The target was the hydrogenase maturation factor HypA from Gammaproteobacteria.

Target sequence: MHELSLCQSLVRQASRVATEHGARHIRRITVHIGQLSGVEPDLMQHAFPFASRGTPAEGAHLEMTLCPVRVYCPQCNRDSEVAANRLNCPHCGHWQTLLSGGEELLLASIDLDAPKPAHKAAQSPTSSPH

Starting minibinder sequence: NPERDRETRREAERFFRRILNAPSEEDLERILEEARRYLERQGPDVAPIFREVFAADAQALARLKTILKELGLN

The two are predicted to dock like this:
Amino acid sequence: MHELSLCQSLVRQASRVATEHGARHIRRITVHIGQLSGVEPDLMQHAFPFASRGTPAEGAHLEMTLCPVRVYCPQCNRDSEVAANRLNCPHCGHWQTLLSGGEELLLASIDLDAPKPAHKAAQSPTSSPH
Amino acid sequence: NPERDRETRREAERFFRRILNAPSEEDLERILEEARRYLERQGPDVAPIFREVFAADAQALARLKTILKELGLN
């Protein structure tokens, strides 16, 4: 299943960030999913528990935001939101537009449990105040 | 079947070039409808080859993905 592999990749990214911040648990992962990504949100929701099992993301909430299709019009020099089945410039009708958004599969944010302050036992008494 | 795959790839490349080089919106829409009918007749087995060929241009791939979704072949 494509969605399982995608969830596994997202969980790896999120887990790396959590480890870098000293957090052992992730509360929420927010993902931006473009309409043209080919990803079905319901399938990702079903795959996420399997991909997150045994990781800091286990039990986390997966939140998904759908991103619209966007095009750049070289006649108007504008970037616009359009329907996936009509990529024309909505201002001038130009049909030879350039895709500028809608393919996203992005880890947008991660909510971590804040780590508790570590005991300072390993801190060296360095003398350099200046 | 390697021979069928090669023929499918040649057809996908022909559609891809026609889409990129369409001289008007009317011609583009006609080419897309032809591609839709081809994909509908051939079924799901040809879709991966079409995706590989169309991946060379983001907008062309977007149009293919919309067709495949409408046909239930994604």

Every structure here was predicted, and every effect on binding was computed from those models rather than measured.

The first step mutated the binder's glutamine 59 to arginine. What this did, basically, was reduce predicted binding sharply. From helix 4, Gln59 had rested against the target's Leu87 and hydrogen-bonded to both the backbone and side chain of its Thr97. With arginine, the binder could not be placed reliably on the target. A longer, charged side chain may have fitted poorly in this setting, but there were no trustworthy new contacts to confirm that. The starting design remained the incumbent, the best design so far.

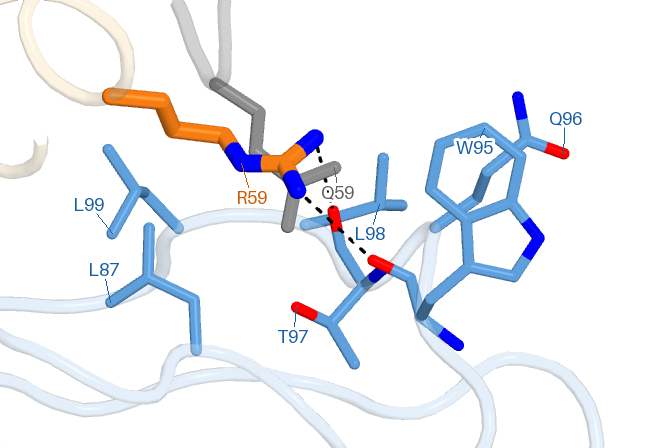
Glutamine 59 to arginine, with the old side chain in gray, the new one in orange, and target residues including Leu87 and Thr97 in blue. Each close-up shows one of several predicted models, with close polar atoms joined by dashes; only those that persist from model to model count as bonds in the text.

The second step changed leucine 28 to phenylalanine, glutamate 29 to arginine and lysine 65 to tyrosine. This variant's modelled grip was far looser than before. On binder helix 2, Leu28 had leaned on the target's Trp95 and Glu29 had grazed its Arg86, while Lys65 on helix 4 had hydrogen-bonded to the backbone of target Leu36. No dependable complex emerged, so the blame could not be divided, and all three mutations were dropped.

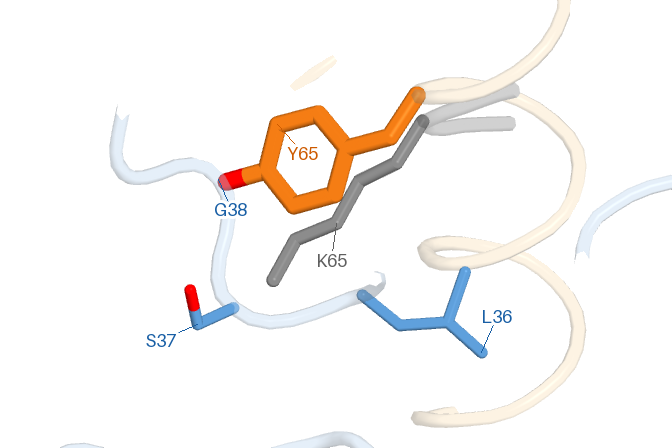
Lysine 65 to tyrosine beside target Leu36, Ser37 and Gly38.

Changing alanine 62 to isoleucine was predicted to lower binding greatly. Ala62, on binder helix 4, had sat against the target's Leu36, and the variant found no convincing position. When a methyl group already reaches the target, there may be no room for a larger, branched side chain. Alanine stayed.

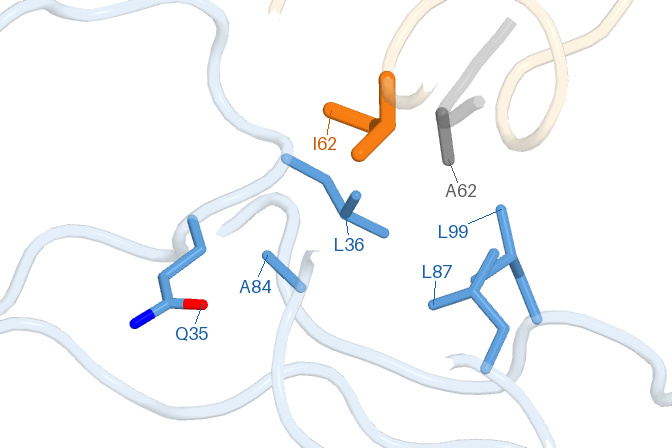
Alanine 62 to isoleucine among target Leu36, Ala84, Leu87 and Leu99.

The next step assessed alanine 22 to glutamate, leucine 28 to phenylalanine and glutamate 70 to histidine; the binder underperformed the incumbent in the prediction. Its loop residue 22 lost a faint contact with target Trp95, and residue 70 on helix 4 lost one with target Asn85. Phe28 still lay against Trp95.

Other contacts shifted too. The binder's Lys65 gained a salt bridge to target Glu103, and its Thr66 and Asn74 settled against target Ala84 and Gly38, but its Gln59 let go of Leu87 and Thr97. Mutations can thus rearrange contacts well beyond their own positions. This set was not kept.

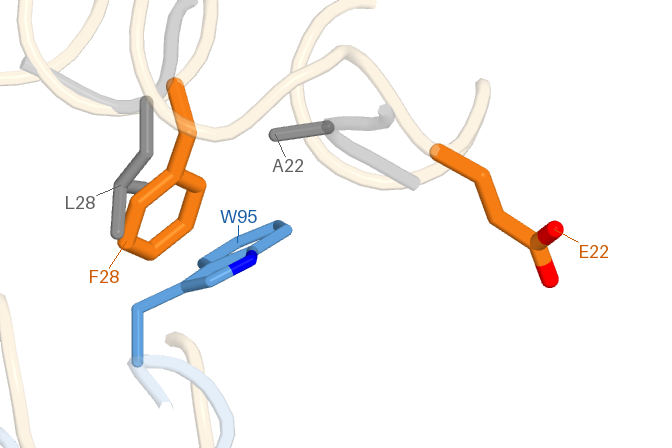
Leucine 28 to phenylalanine and alanine 22 to glutamate around target Trp95.

Then came lysine 65 to leucine: computed binding held about steady against the incumbent. The hydrogen bond to the backbone of target Leu36 disappeared, and leucine only brushed Leu36 and Ser37. That bond apparently had little net value, perhaps because an exposed lysine can bond just as well to water. The incumbent was retained.

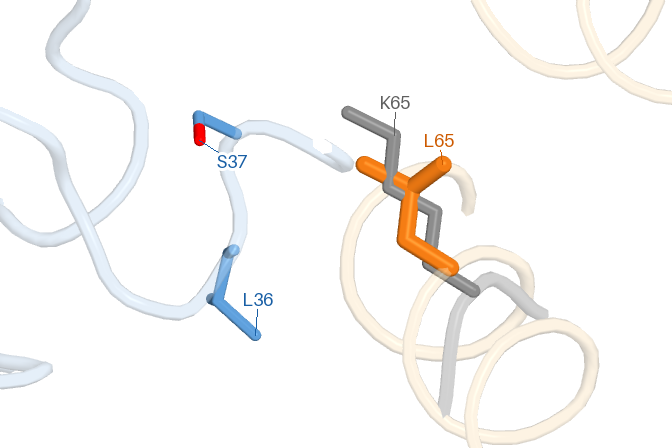
Lysine 65 to leucine next to target Leu36 and Ser37.

What mutating proline 23 to leucine and threonine 66 to methionine did was cut predicted binding severely. Pro23, in a binder loop, had only skimmed target Trp95, whereas Thr66 had hydrogen-bonded to the backbone of target Ala84 and nestled against Asn85. The variant gave no reliable complex and was discarded. Either a less rigid loop or the extra length of methionine could have been responsible.

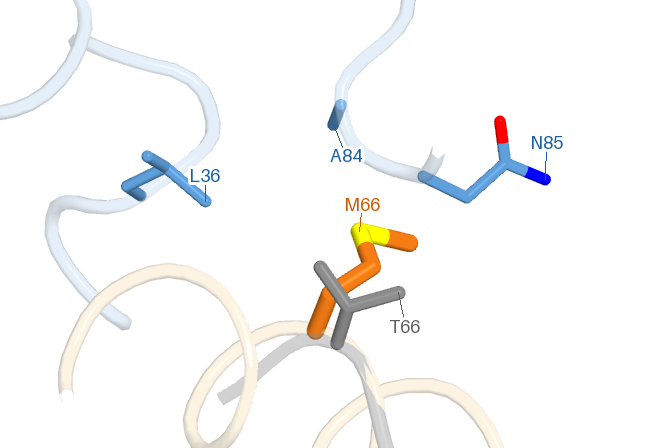
Threonine 66 to methionine near target Leu36, Ala84 and Asn85.

With glutamate 25 mutated to tyrosine, the binder's expected grip was much looser than before. From helix 2, Glu25 had formed a salt bridge with the target's Arg86, hydrogen-bonded to its Asn88 and lain against its Trp95. The tyrosine variant could not be positioned with confidence, suggesting that a bulky, neutral ring was a poor substitute for a carboxylate among these partners. Glutamate was kept.

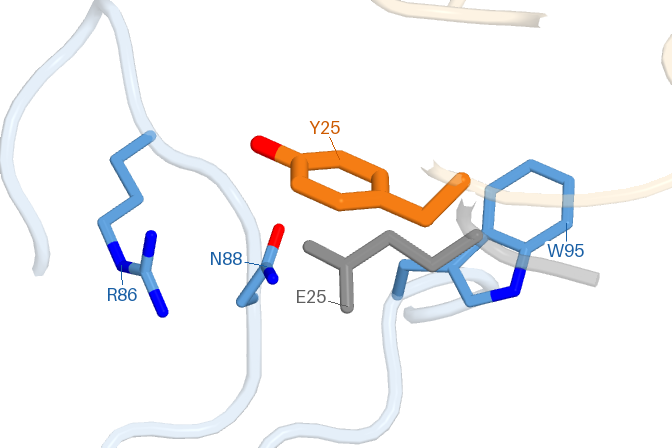
Glutamate 25 to tyrosine with target Arg86, Asn88 and Trp95.

Introducing serine 24 to glutamate together with glutamate 25 to aspartate lowered computed binding steeply. The binder's Ser24, in the loop before helix 2, had made only glancing contact with target Trp95. Aspartate preserved the charge at position 25 but was one methylene shorter, so it may have fallen short of glutamate's partners. With two mutations and no credible bound structure, that remained a guess, and neither was adopted.

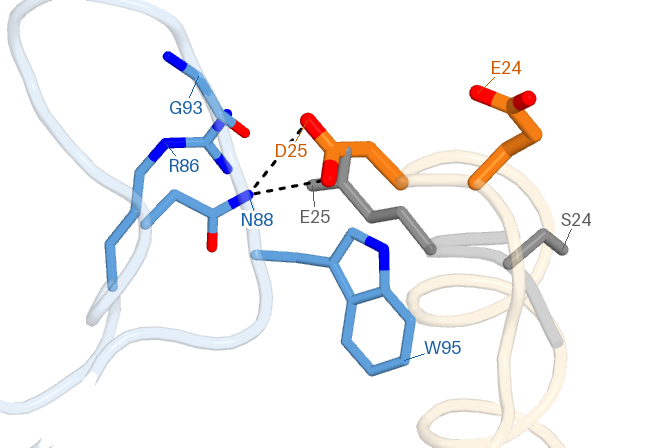
Glutamate 25 to aspartate and serine 24 to glutamate near target Arg86, Asn88 and Trp95.

The ninth step assessed glutamine 42 to glutamate, glutamine 59 to arginine and arginine 63 to histidine; the binder was predicted to underperform the incumbent by a wide margin. Its Gln42, on helix 2, had made no lasting target contact, while Gln59 and Arg63 on helix 4 had both rested on target Leu87. The variant's placement was uncertain, and it was set aside. Arg59 alone had already had a similar effect, so the step revealed little about the other two mutations.

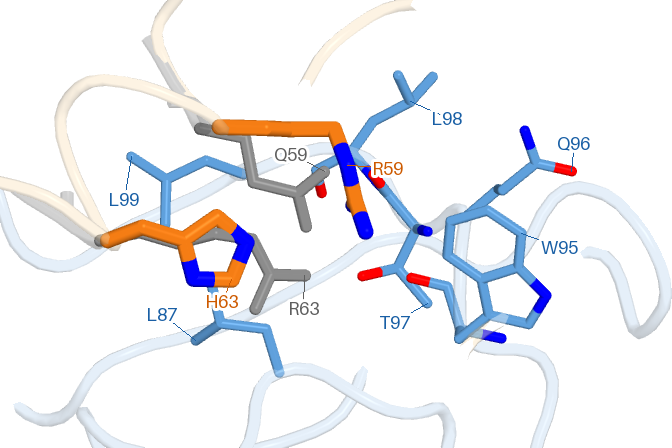
Glutamine 59 to arginine and arginine 63 to histidine, overlaid on the earlier design's pose, near target Leu87, Trp95 and Thr97.

Next was lysine 65 to isoleucine: predicted binding improved over the incumbent. The binder traded its hydrogen bond to the backbone of target Leu36 for nonpolar packing against that residue. Leucine, similarly hydrophobic, had hardly reached the same surface and brought no gain, so shape probably made the difference. Isoleucine branches closer to the backbone, which may have put its bulk where Leu36 could meet it. The Ile65 design became the incumbent.

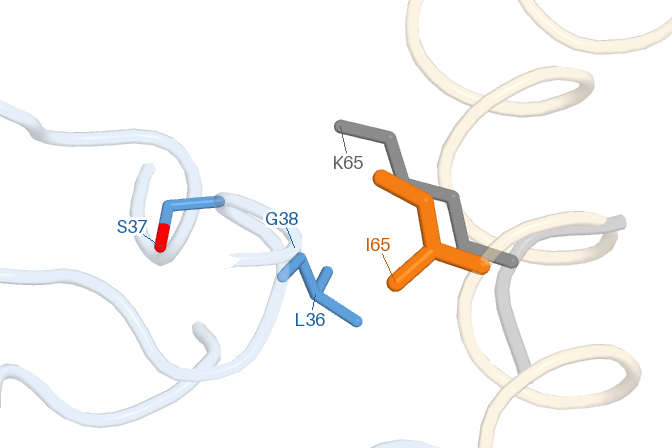
Lysine 65 to isoleucine beside target Leu36, Ser37 and Gly38.

The following step mutated alanine 58 to arginine and lysine 69 to arginine, both on helix 4. What the pair did was boost modelled binding. Ala58 had scarcely reached the target's Leu99 and Glu103, but Arg58 lay along Leu99, hydrogen-bonded to its backbone and formed a salt bridge with Glu103. Likewise, Lys69 had only grazed the target's Gln35 and Glu40, whereas Arg69 bonded to the Gln35 backbone and paired with the charge of Glu40. The binder's Gln59 lost its bond to the side chain of target Thr97.

Arginine's broad guanidinium group can engage a carboxylate and a backbone carbonyl together, which plausibly suited both sites, although this step did not separate their contributions. Both mutations were carried forward.

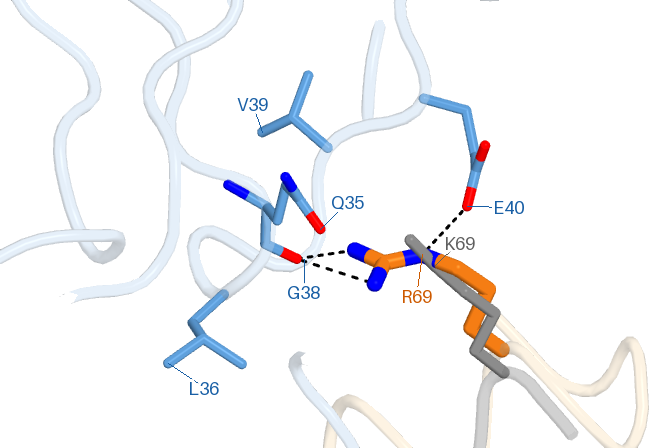
Lysine 69 to arginine with target Gln35, Gly38 and Glu40.

The next variant combined arginine 58 to alanine, arginine 63 to histidine and threonine 66 to valine. Its predicted grip was far looser than the new incumbent's. Ala58 kept only a trace of contact with target Leu99 and Glu103, and His63 hardly reached target Leu87. Val66 still fitted against target Ala84 and Asn85 but had no hydroxyl to bond to the Ala84 backbone. Each mutation removed something, so none could be singled out, and none was kept.

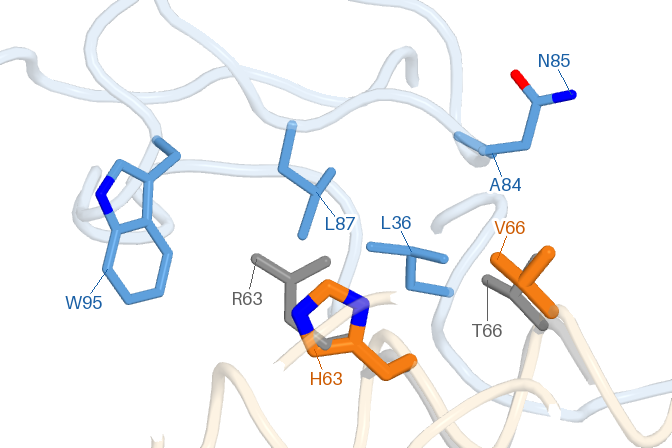
Threonine 66 to valine and arginine 63 to histidine near target Ala84, Asn85 and Leu87.

Introducing glutamine 59 to arginine, now on a design carrying Arg58, Ile65 and Arg69, left predicted binding essentially intact. Arg59 gave up contact with target Leu87, but hydrogen-bonded to the backbones of Gln96 and Thr97 and lay against Gln96 and Leu99. The same mutation had been very damaging in the starting design, so the contacts added since may have anchored the helix well enough to accommodate it. A mutation's effect can depend on its background. The incumbent stood.

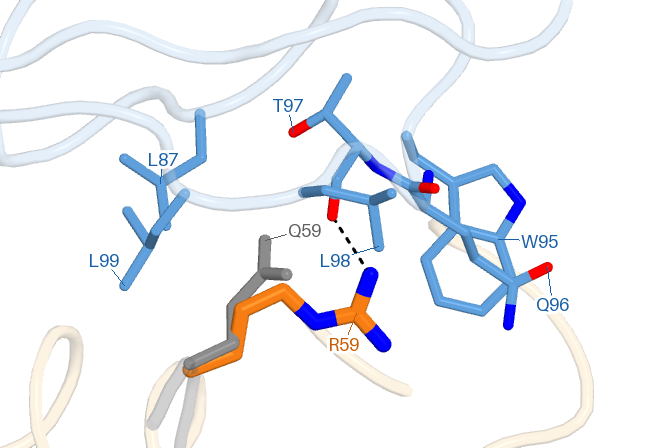
Glutamine 59 to arginine alongside target Leu87, Gln96, Thr97 and Leu99.

When arginine 58 to leucine was assessed, the binder fell far short of the incumbent in the models. Leu58 only brushed the target's Leu99 and Glu103, losing the backbone hydrogen bond, the salt bridge and the close packing. The binder's Gln59 regained its bond to the side chain of target Thr97, which did not compensate. This single mutation showed that Arg58 mattered, probably through both its reach and its charged tip, and arginine stayed.

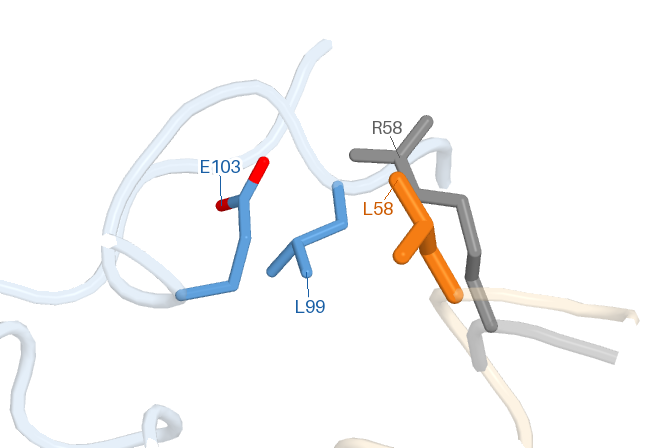
Arginine 58 to leucine facing target Leu99 and Glu103.

Then came alanine 22 to phenylalanine, glutamate 25 to phenylalanine and glutamine 59 to lysine: computed binding deteriorated badly, and the incumbent was unchanged. No trustworthy arrangement of the two proteins was found. Phenylalanine could not have supplied the hydrogen bond from binder Glu25 to target Asn88, and the result echoed that of tyrosine there, though the other mutations may also have contributed.

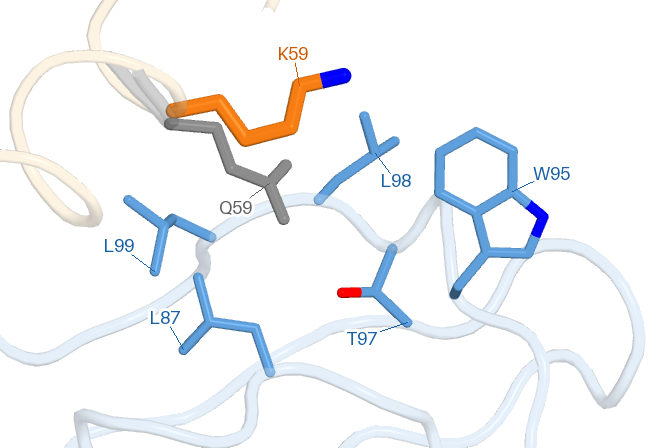
Glutamine 59 to lysine, overlaid on the earlier design's pose, near target Leu87, Thr97 and Leu99.

What glutamine 59 to leucine and threonine 66 to valine did together was leave expected binding about as it was. Leu59 lay against the target's Leu87 and Leu99, and Val66 kept threonine's packing with its Ala84 and Asn85. The hydrogen bonds to the backbones of target Thr97 and Ala84 were gone. Neither seemed indispensable here, although the added nonpolar contact may have offset their loss. The pair was not carried forward.

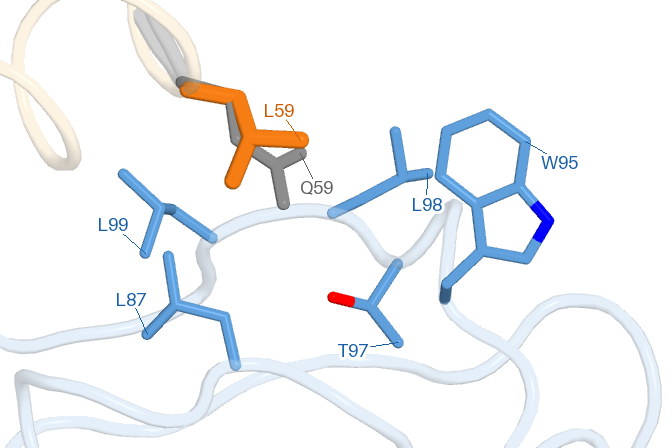
Glutamine 59 to leucine among target Leu87, Thr97 and Leu99.

Another step changed alanine 22 to phenylalanine, glutamate 25 to glutamine and isoleucine 65 to leucine. This variant's computed grip was much looser than before, and it was rejected. In the incumbent, Ala22 had skimmed target Trp95, Glu25 had engaged Asn88 and Trp95, and Ile65 had pressed against target Leu36 and Gly38. Losing glutamate's charge or isoleucine's shape could have hurt, but without a dependable model of the complex the cause stayed open.

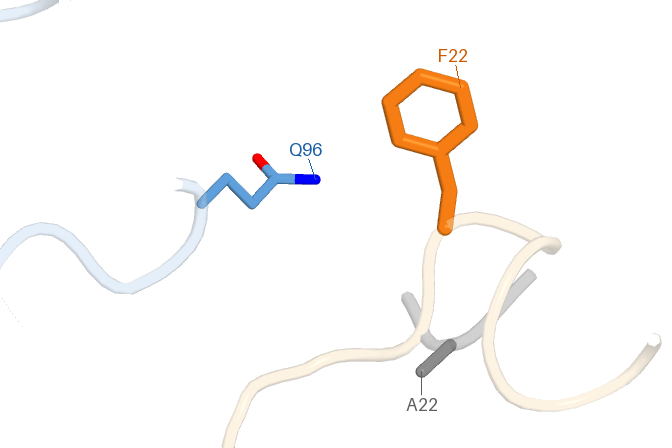
Alanine 22 to phenylalanine, overlaid on the earlier design's pose, with target Gln96.

Changing leucine 28 to isoleucine was predicted to lower binding. Both side chains rested on the target's Trp95, and the binder's Gln59 even recovered its bond to the side chain of target Thr97, so the contacts did not explain the loss. Leucine was retained.

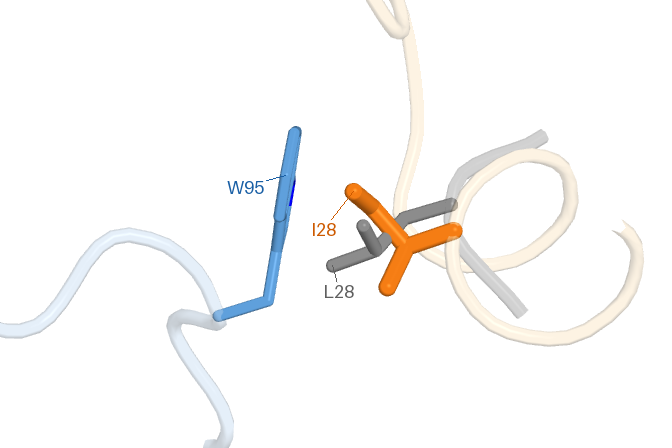
Leucine 28 to isoleucine against target Trp95.

The next step assessed alanine 35 to leucine, glutamine 59 to valine and leucine 61 to arginine; the binder outperformed the incumbent in the prediction. Position 35, on helix 2, had no stable contact with the target before or after. Val59 lost the bond to the backbone of target Thr97 and only grazed Leu87, Thr97 and Leu99. On helix 4, Leu61 had made no lasting contact, but Arg61 hydrogen-bonded to the backbones of target Leu36 and Ser37 and formed a salt bridge with Glu103. Those contacts offered a plausible explanation, though no variant tested Arg61 alone. All three mutations were adopted.

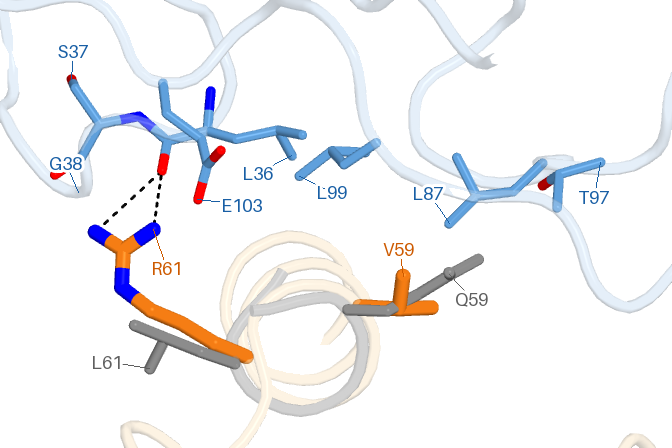
Glutamine 59 to valine and leucine 61 to arginine with target Leu36, Ser37, Leu87, Thr97 and Glu103.

That design was the best overall, with a confidently modelled interface and far better predicted binding than the start. It carried the new residues Leu35, Arg58, Val59, Arg61, Ile65 and Arg69.

Final sequence: NPERDRETRREAERFFRRILNAPSEEDLERILEELRRYLERQGPDVAPIFREVFAADRVARARLITILRELGLN

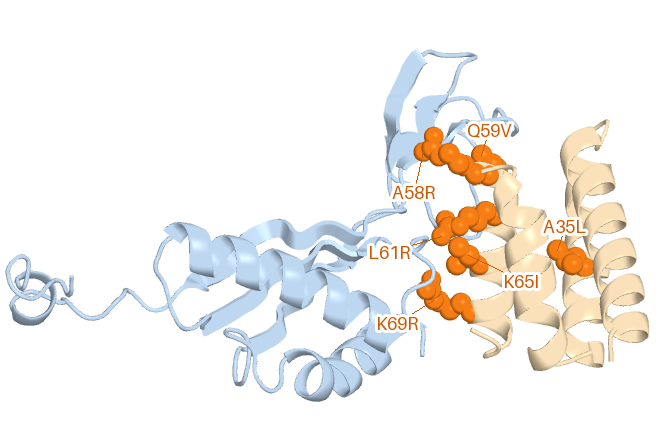
The whole final complex, with the target in pale blue, the binder in pale orange and the side chains that differ from the start as orange spheres.

Against HypA, the predictions favored a binder whose helix 4 offered arginines wherever a target carboxylate lay near accessible backbone: Arg58 for Glu103 and Leu99, Arg61 for Glu103, Leu36 and Ser37, and Arg69 for Glu40 and Gln35. Against target Leu36, they favored closely fitting nonpolar side chains, a small alanine at 62 and isoleucine at 65. The binder's Arg63 covered target Leu87 and its Thr66 met Ala84 and Asn85, while its Glu70 and Asn74 added hydrogen bonds to target Asn85 and Glu40. On helix 2, the preferred residues were glutamate at 25, bonding to target Asn88, and leucine at 28, both lying against target Trp95.

Binder position 59 tolerated varied side chains once its neighbors had been strengthened. The predictions argued against adding bulk at 62, shortening Arg58, or replacing Glu25 or Leu28. Even exchanging leucine and isoleucine changed the predicted result, so the shape of a side chain deserved as much attention as its chemical class.